The target is the co-chaperonin GroES from Clostridium perfringens.

Target sequence: MSIKPLGDRVVIKRLEAEETTKSGIIVTGTAKERPQEAEVVAVGPGAIVDGKRTEMEVKIGDKVLYSKYAGTEVKFEGEEYTILRQDDILAIVE

Starting antibody Fv, with each chain numbered sequentially: VH: QITLKESGPTLVKPTQTLTLTCTFSGFSISETPGIYSWIRQPPGKALEWLASILYSDYKDNNPSLKSRLTVTKDTSKNQVVLTMTNMDPVDTATYYCARIGTGGRYYRGMDIWGQGTLVTVSS VL: DIQMTQSPSSLSTSVGDRVTITCRASQDIGKSLAWYQQKPGKAPKLLIYAADKLASGVASRFSGSGSGTDFTFTISSLQPEDVATYFCQQLYRFPFTFGQGTKLEIK

Backbone model:
């Protein structure tokens, strides 16, 4: 795959909500206000601020949390991705 | 102790499809994030990255090999599989699997490698 | 794609000497660079990650430095067991390209 994000943009792939528990409780990722988990699959070079390239805080393979309403969803070669700015990533998990 | 072991044929005829399997021991690829990669090295030559597959099943292949490469995970067998179509004598190389751990701020490099398997492509 | 160019392609030096190998990236990769040692018939061994961090269990005579496009790998005092080929690799973006290698020999 060759989506190459520009500036401080990051390409993420949503991770499926984990089916859970031995008690039979089904956990779904349908709550619109919950942050979603995703994996970083591409990272831009960083924004230029005052003539200098800033360092990105995420790397390929990071698990991150992001708001579902952030970024732009795209479909590429039959798979769905989200392209967002680094500031729209809320946290790196683990 | 985490180990990786490549397995598959050591002799392949031109035009055949090569299938190599990397078997992980000492940890679970279904429970542990990582970047799982295939690398080859022709005799006496440089290392060449072939493909990687991520925890999410996101995949990327060496563009110089186009659609010849397919990488998949079989989490039930704790394996990563490389398929390479239309083999040619120039593809003769030692094939390695390797892992990059994803925890922390920085990549740790490919800190765990298999022993490698020599694949010879000849009539 | 990001090309990695190593220099020199080979060198021969004496036990106890300081060894320096360089690696240049065709574009800015920050510190996303690893160094490997490979002995004949063996898989590569990670020595340095993140340009300047020593991998677990690796002797302290090995070090790395650099950021952006220019990187240096150093052996402070060459030992007989350090005869090997050394490779750099960028881990900034796919494809995760390697340098062409530096063959190190003892005179």

Every structure and every effect on binding described here comes from computation, not from an experiment.

## Trial 1: light R93E

Light R93E, in CDR-L3, decreases predicted affinity. The arginine hydrogen-bonds to the backbone of target V43, whereas the glutamate forms a salt bridge with target K4. Heavy D60 also loses its hydrogen bond to target M1. A glutamate side chain cannot donate to a backbone carbonyl as arginine can, and the new charge pair apparently fails to compensate. The starting design remains the running best.

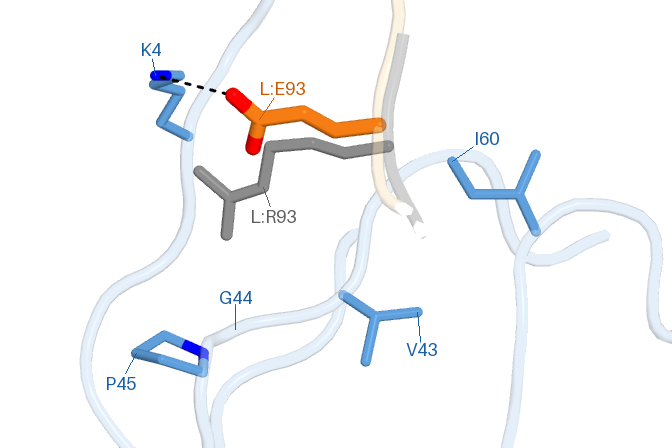
Light R93E, with the old side chain gray, the new one orange, and target K4, V43, G44, P45 and I60 blue. Dashes in these pictures mark polar contacts in a single prediction; a bond that most other predictions lack is treated as absent in the text.

## Trial 2: heavy Y58L + light F94I

With heavy Y58L + light F94I, predicted affinity decreases sharply. Heavy Y58 in CDR-H2 rests against target M1, V41 and Y81, while light F94 in CDR-L3 lies on target I60. The variant cannot be placed reliably, so its contacts are unknown. Both edits preserve hydrophobicity but remove a broad aromatic face, which may be the cost, though their effects cannot be separated.

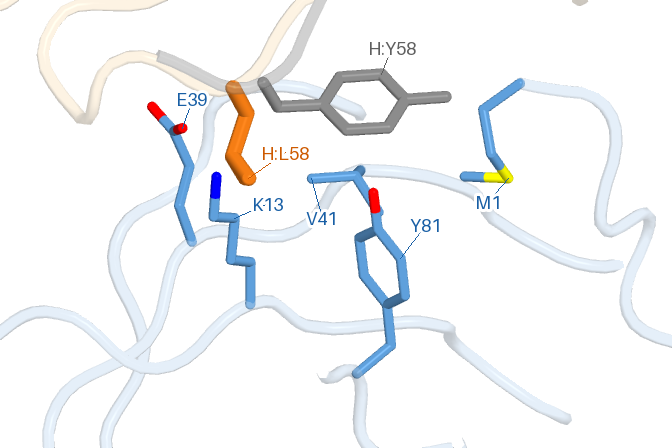
Heavy Y58L, laid onto the earlier pose, with target M1, K13, E39, V41 and Y81.

## Trial 3: heavy T102R

Heavy T102R, in CDR-H3, causes a large decrease in predicted affinity. The threonine sits against target G61 and makes a backbone hydrogen bond to target K59. The arginine instead pairs with target E55, and the antibody adopts a different pose. The long side chain probably does not fit where threonine does, and one salt bridge seems a poor exchange for the original arrangement.

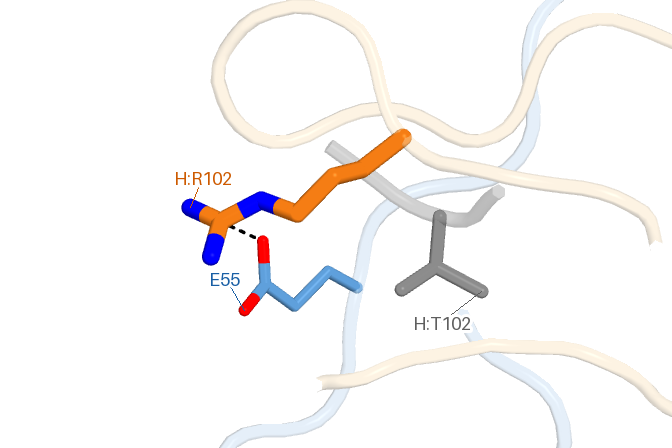
Heavy T102R and target E55, with the old binder laid onto the new pose.

## Trial 4: heavy Y58P

Predicted affinity decreases steeply with heavy Y58P. The ring that meets target M1, V41 and Y81 is gone, and no dependable pose emerges. Proline offers much less surface and restricts the backbone, so it may both uncover this patch and distort CDR-H2.

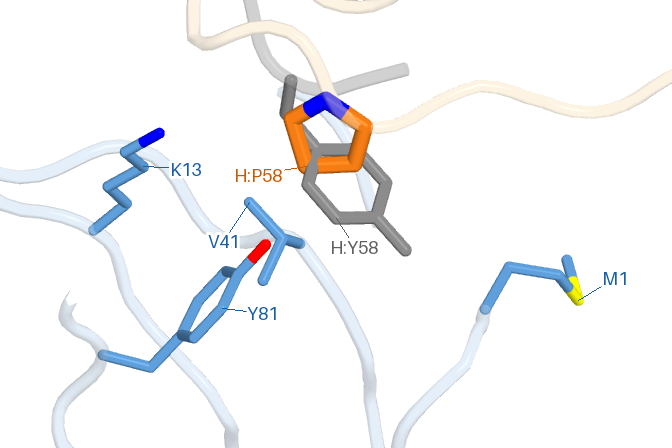
Heavy Y58P beside target M1, K13, V41 and Y81.

## Trial 5: heavy L54I

Heavy L54I, in CDR-H2, decreases predicted affinity. Isoleucine keeps leucine's contact with target E39 and adds target G61, but the pose shifts. Heavy Y58 trades target Y81 for I60, heavy I35 leaves target I60, and heavy S56 loses its backbone hydrogen bond to target K13, while heavy G103 gains one to target D62. Branching closer to the backbone may be enough to displace well-seated neighbors.

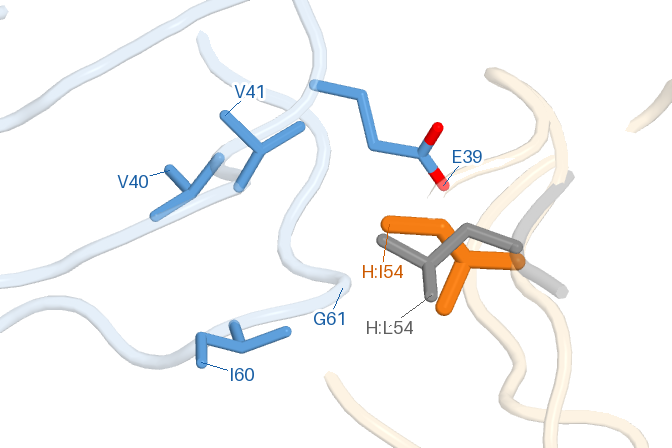
Heavy L54I among target E39, V40, V41, I60 and G61.

## Trial 6: heavy Y58F + light S32Y

With heavy Y58F + light S32Y, predicted affinity increases. Phenylalanine still covers target M1, V41 and Y81, so that packing needs no hydroxyl. In CDR-L1, light S32 has no stable partner, but tyrosine reaches target K59, whose long aliphatic stem suits a ring. Heavy Y106 gains a hydrogen bond to target E55, while heavy T102 and light F96 lose their packing against target G61 and I60, respectively.

The added lysine contact is a plausible source of the gain, but neither edit is tested alone. Both are carried forward in the new running best.

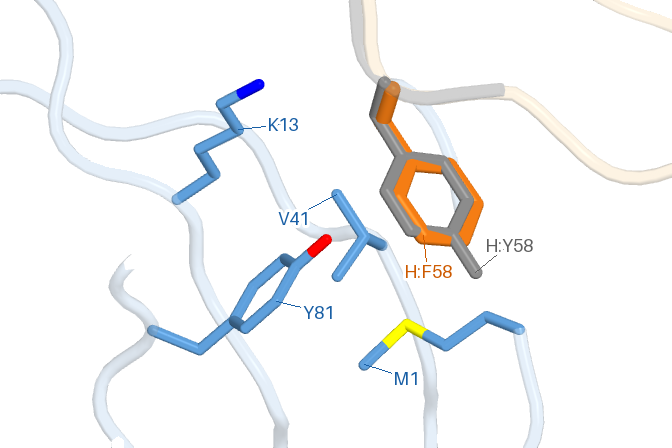
Heavy Y58F with target M1, K13, V41 and Y81.

## Trial 7: heavy F58W

Heavy F58W decreases predicted affinity. Tryptophan keeps the contacts with target M1, V41 and Y81 and even adds a hydrogen bond to that tyrosine, so the contacts do not explain the loss. The double ring may simply fit this site less comfortably than a single one.

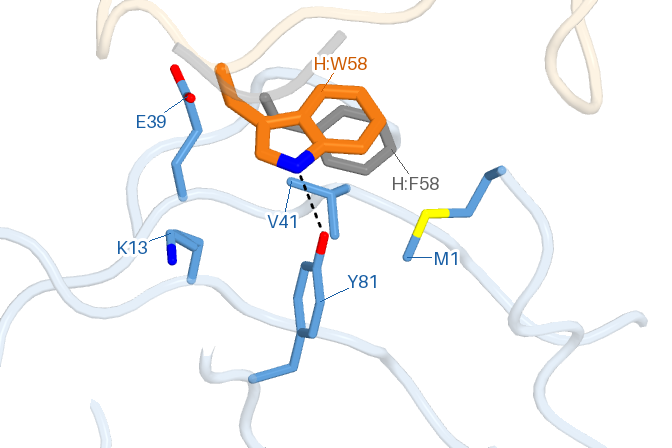
Heavy F58W near target M1, K13, E39, V41 and Y81.

## Trial 8: heavy G104A

Predicted affinity decreases with heavy G104A in CDR-H3. Alanine retains glycine's backbone hydrogen bond to target K59, but nearby heavy T102 loses its own bond to that residue while regaining contact with target G61. The added methyl group may nudge the loop, with effects felt beyond the edited position.

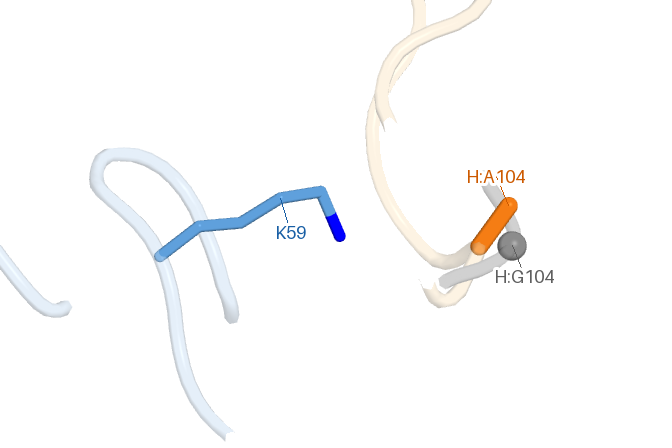
Heavy G104A next to target K59.

## Trial 9: heavy Y55S

Heavy Y55S, in CDR-H2, leaves predicted affinity about the same. Serine keeps the backbone hydrogen bond to target E39 but gives up the ring's contact with target L15, and heavy Y107 stops packing against target I60. This suggests that the ring at heavy position 55 contributes little. The edit is not kept.

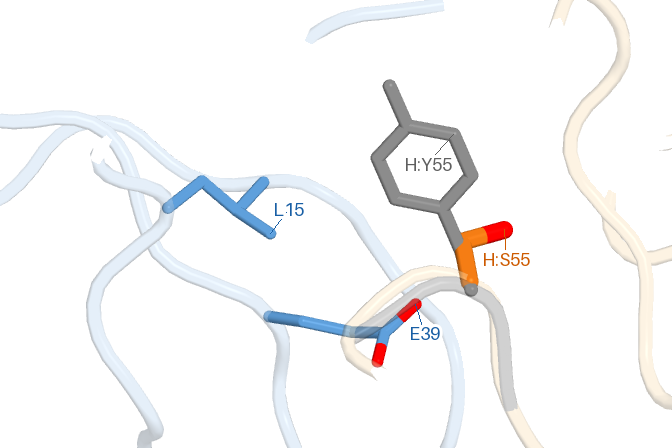
Heavy Y55S with target L15 and E39.

## Trial 10: heavy F58M + light Y32Q

Heavy F58M + light Y32Q greatly decreases predicted affinity. Methionine reaches target M1 and V41 but not Y81, and glutamine only grazes target K59, where tyrosine packs. Target E55 also loses its salt bridge with heavy R105 and its hydrogen bond with heavy Y106. Flexible chains seem poor substitutes for flat rings here, although the share of each edit is unknown.

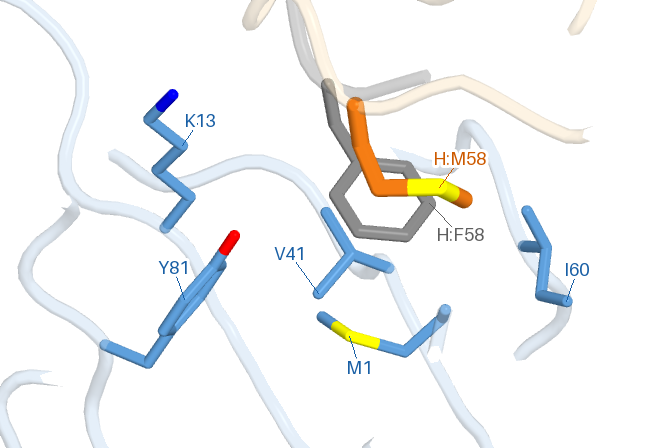
Heavy F58M among target M1, K13, V41, I60 and Y81.

## Trial 11: heavy D60S

Heavy D60S, in CDR-H2, increases predicted affinity. The aspartate touches target M1 and hydrogen-bonds to its backbone, whereas serine makes no lasting target contact. The contacts alone do not explain the gain. One possibility is that holding a carboxylate at the interface costs more in lost hydration than its bond repays. The edit joins the running best.

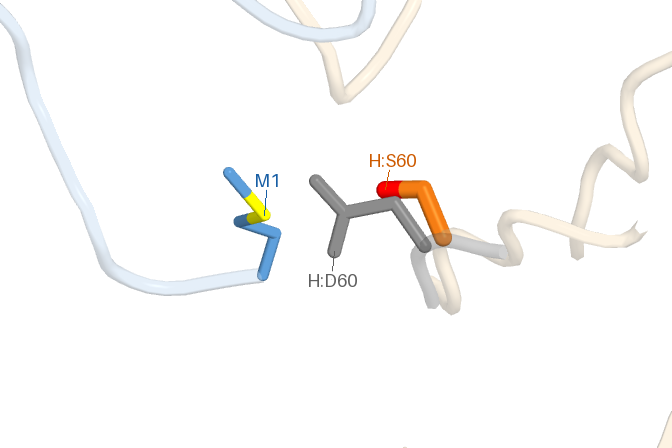
Heavy D60S beside target M1.

## Trial 12: heavy Y106R + light Y92F

Predicted affinity decreases sharply with heavy Y106R + light Y92F. In CDR-H3, arginine replaces tyrosine's hydrogen bond to target E55 with a salt bridge, but heavy R105 loses its own bridge there. In CDR-L3, either ring only brushes the target around G44, P45 and I60. New contacts elsewhere with target G61 and I60 do not compensate. The adjacent arginines may compete for one carboxylate, though the light edit could also contribute.

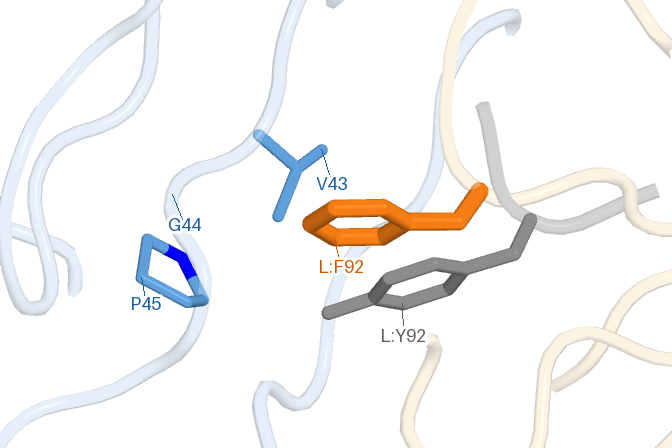
Light Y92F near target V43, G44 and P45.

## Trial 13: heavy F58W + heavy Y107E

Heavy F58W + heavy Y107E brings a large decrease in predicted affinity. In the running best, heavy F58 covers target M1, V41 and Y81, while heavy Y107 in CDR-H3 lies against target K59 and I60 and hydrogen-bonds to the latter's backbone. The variant has no trustworthy pose. Tryptophan alone costs less in trial 7, on an earlier running best, which suggests that replacing the tyrosine with an acid adds to the damage.

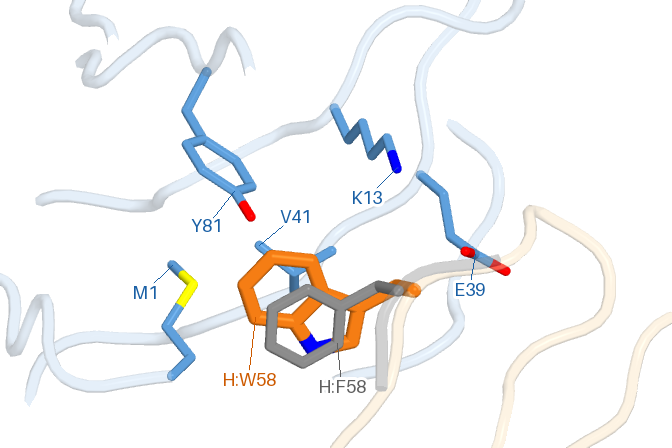
Heavy F58W, laid onto the earlier pose, with target M1, K13, E39, V41 and Y81.

## Trial 14: heavy G104P + heavy R108Y

With heavy G104P + heavy R108Y, both in CDR-H3, predicted affinity is essentially unchanged. Proline only skims target K59 and E94, and the backbone hydrogen bonds from heavy positions 102 and 104 to target K59 disappear. Neither residue at heavy position 108 holds a steady contact. The contacts do not show what offsets the lost bonds, and neither edit is kept.

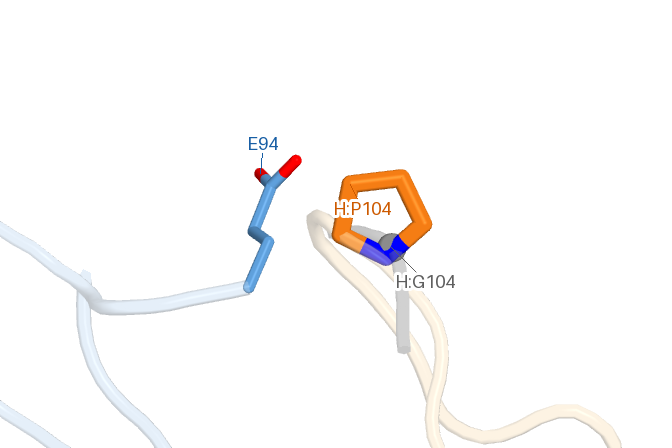
Heavy G104P with target E94.

## Trial 15: heavy L54Q + heavy S56N

Heavy L54Q + heavy S56N decreases predicted affinity steeply. In CDR-H2, the leucine rests on target E39 and V41, and the serine nestles against target K13 and E39, making backbone hydrogen bonds to both and a further bond to the glutamate. No reliable pose is found for the variant. The two amides may upset a close fit that depends on a nonpolar residue and a small polar one, but either edit could dominate.

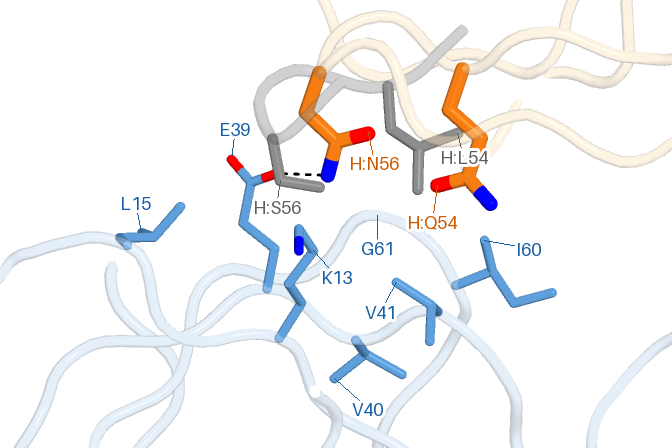
Heavy L54Q + heavy S56N with target K13, L15, E39, V40, V41, I60 and G61.

## Trial 16: heavy Y55L + heavy Y107D

Predicted affinity decreases greatly with heavy Y55L + heavy Y107D. The edits remove one ring from target L15 and another from target K59 and I60, and the variant's placement is too uncertain to assign contacts. Since serine is tolerated at heavy position 55, the aspartate is the likelier cause. This echoes trial 13, although heavy position 107 is edited alone in neither.

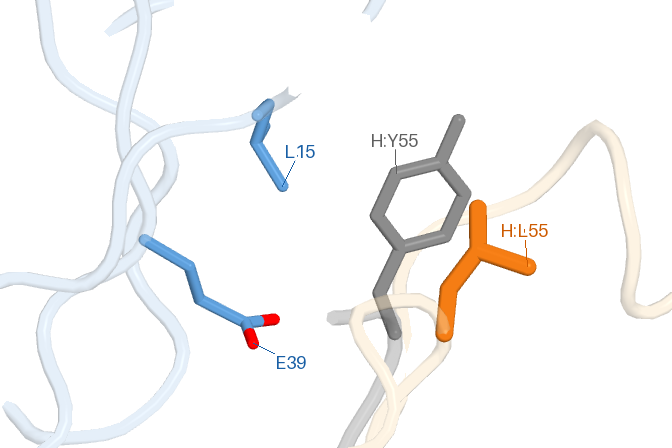
Heavy Y55L, laid onto the earlier pose, with target L15 and E39.

## Trial 17: heavy R108Y

On its own, heavy R108Y decreases predicted affinity. Unlike arginine, the tyrosine settles against target K59. Heavy I35 and T102 gain contacts with target G61, and light Y32 bonds to the backbone of target V58, but heavy T102 loses its backbone hydrogen bond to target K59. Added contacts need not mean a better fit. Comparison with trial 14 suggests that this edit's effect depends on the residue at heavy position 104.

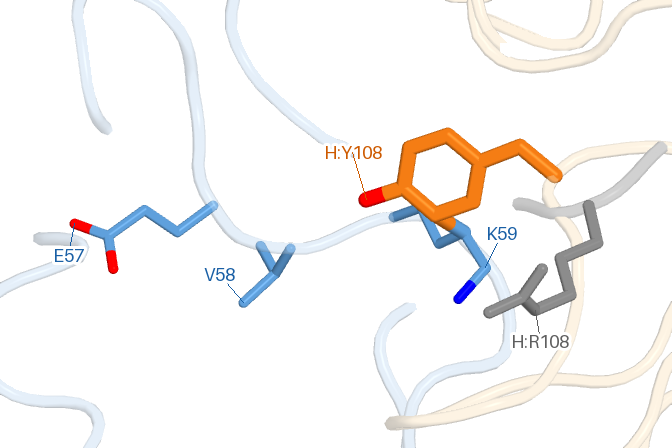
Heavy R108Y and target E57, V58 and K59, with the old binder laid onto the new pose.

## Trial 18: heavy Y55K + light F94R

With heavy Y55K + light F94R, predicted affinity decreases. Lysine keeps the backbone hydrogen bond to target E39, but loses target L15 and sits close to target K63. Arginine preserves phenylalanine's contact with target I60 and adds a hydrogen bond to the backbone of target V41. Heavy L54 and Y106 gain packing against target I60 and E55, respectively. Repulsion between the lysines, or a charge placed against nonpolar isoleucine, may outweigh these additions.

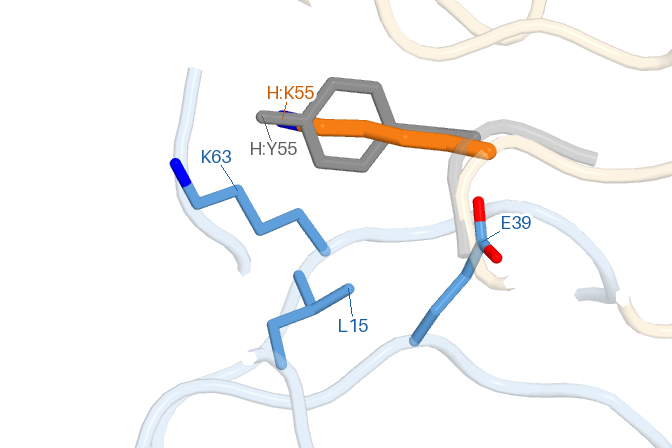
Heavy Y55K near target L15, E39 and K63.

## The final design and what the target wants

The best design overall is heavy Y58F + heavy D60S + light S32Y. Its predicted affinity is higher than that of the start, and its modelled interface is moderately confident.

Final sequence: VH: QITLKESGPTLVKPTQTLTLTCTFSGFSISETPGIYSWIRQPPGKALEWLASILYSDFKSNNPSLKSRLTVTKDTSKNQVVLTMTNMDPVDTATYYCARIGTGGRYYRGMDIWGQGTLVTVSS VL: DIQMTQSPSSLSTSVGDRVTITCRASQDIGKYLAWYQQKPGKAPKLLIYAADKLASGVASRFSGSGSGTDFTFTISSLQPEDVATYFCQQLYRFPFTFGQGTKLEIK

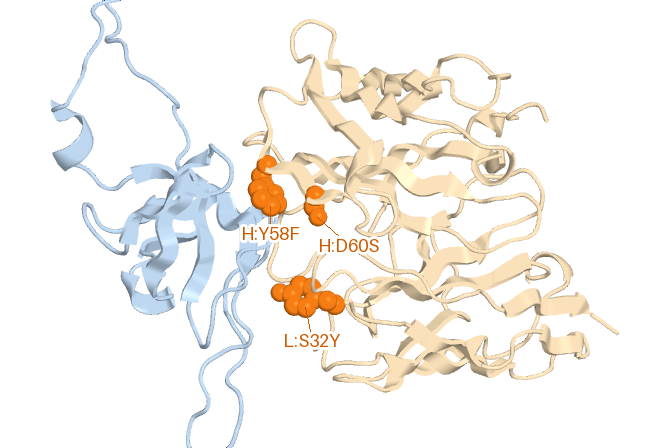
The whole final complex, with the target pale blue, the binder pale orange and the side chains that differ from the start as orange spheres.

The predictions favor a CDR-H2 that fits closely against the target's strands. That means leucine at heavy 54 against target E39 and V41, a small hydrogen-bonding serine at heavy 56 against target K13 and E39, and a single aromatic ring at heavy 58 over target M1, V41 and Y81. Heavy 55 can do without its ring, and heavy 60 fares better as serine than as aspartate.

Around target K59 and I60, they favor aromatic side chains at heavy 107, light 32 and light 94, although that evidence comes from paired edits. Heavy I35 adds nonpolar contact with target I60, and the compact heavy T102 and G104 supply backbone hydrogen bonds to target K59. Heavy R105 and Y106 share target E55, while light R93 bonds to the backbone of target V43 and G44.

The predictions disfavor arginine at heavy 102, isoleucine at heavy 54 and an acid at light 93. With less certainty, they also argue against acids at heavy 107, a second arginine beside target E55 and a positive charge near target K63. Across these trials, preserving the pose and its aromatic packing serves predicted affinity better than adding a salt bridge or hydrogen bond.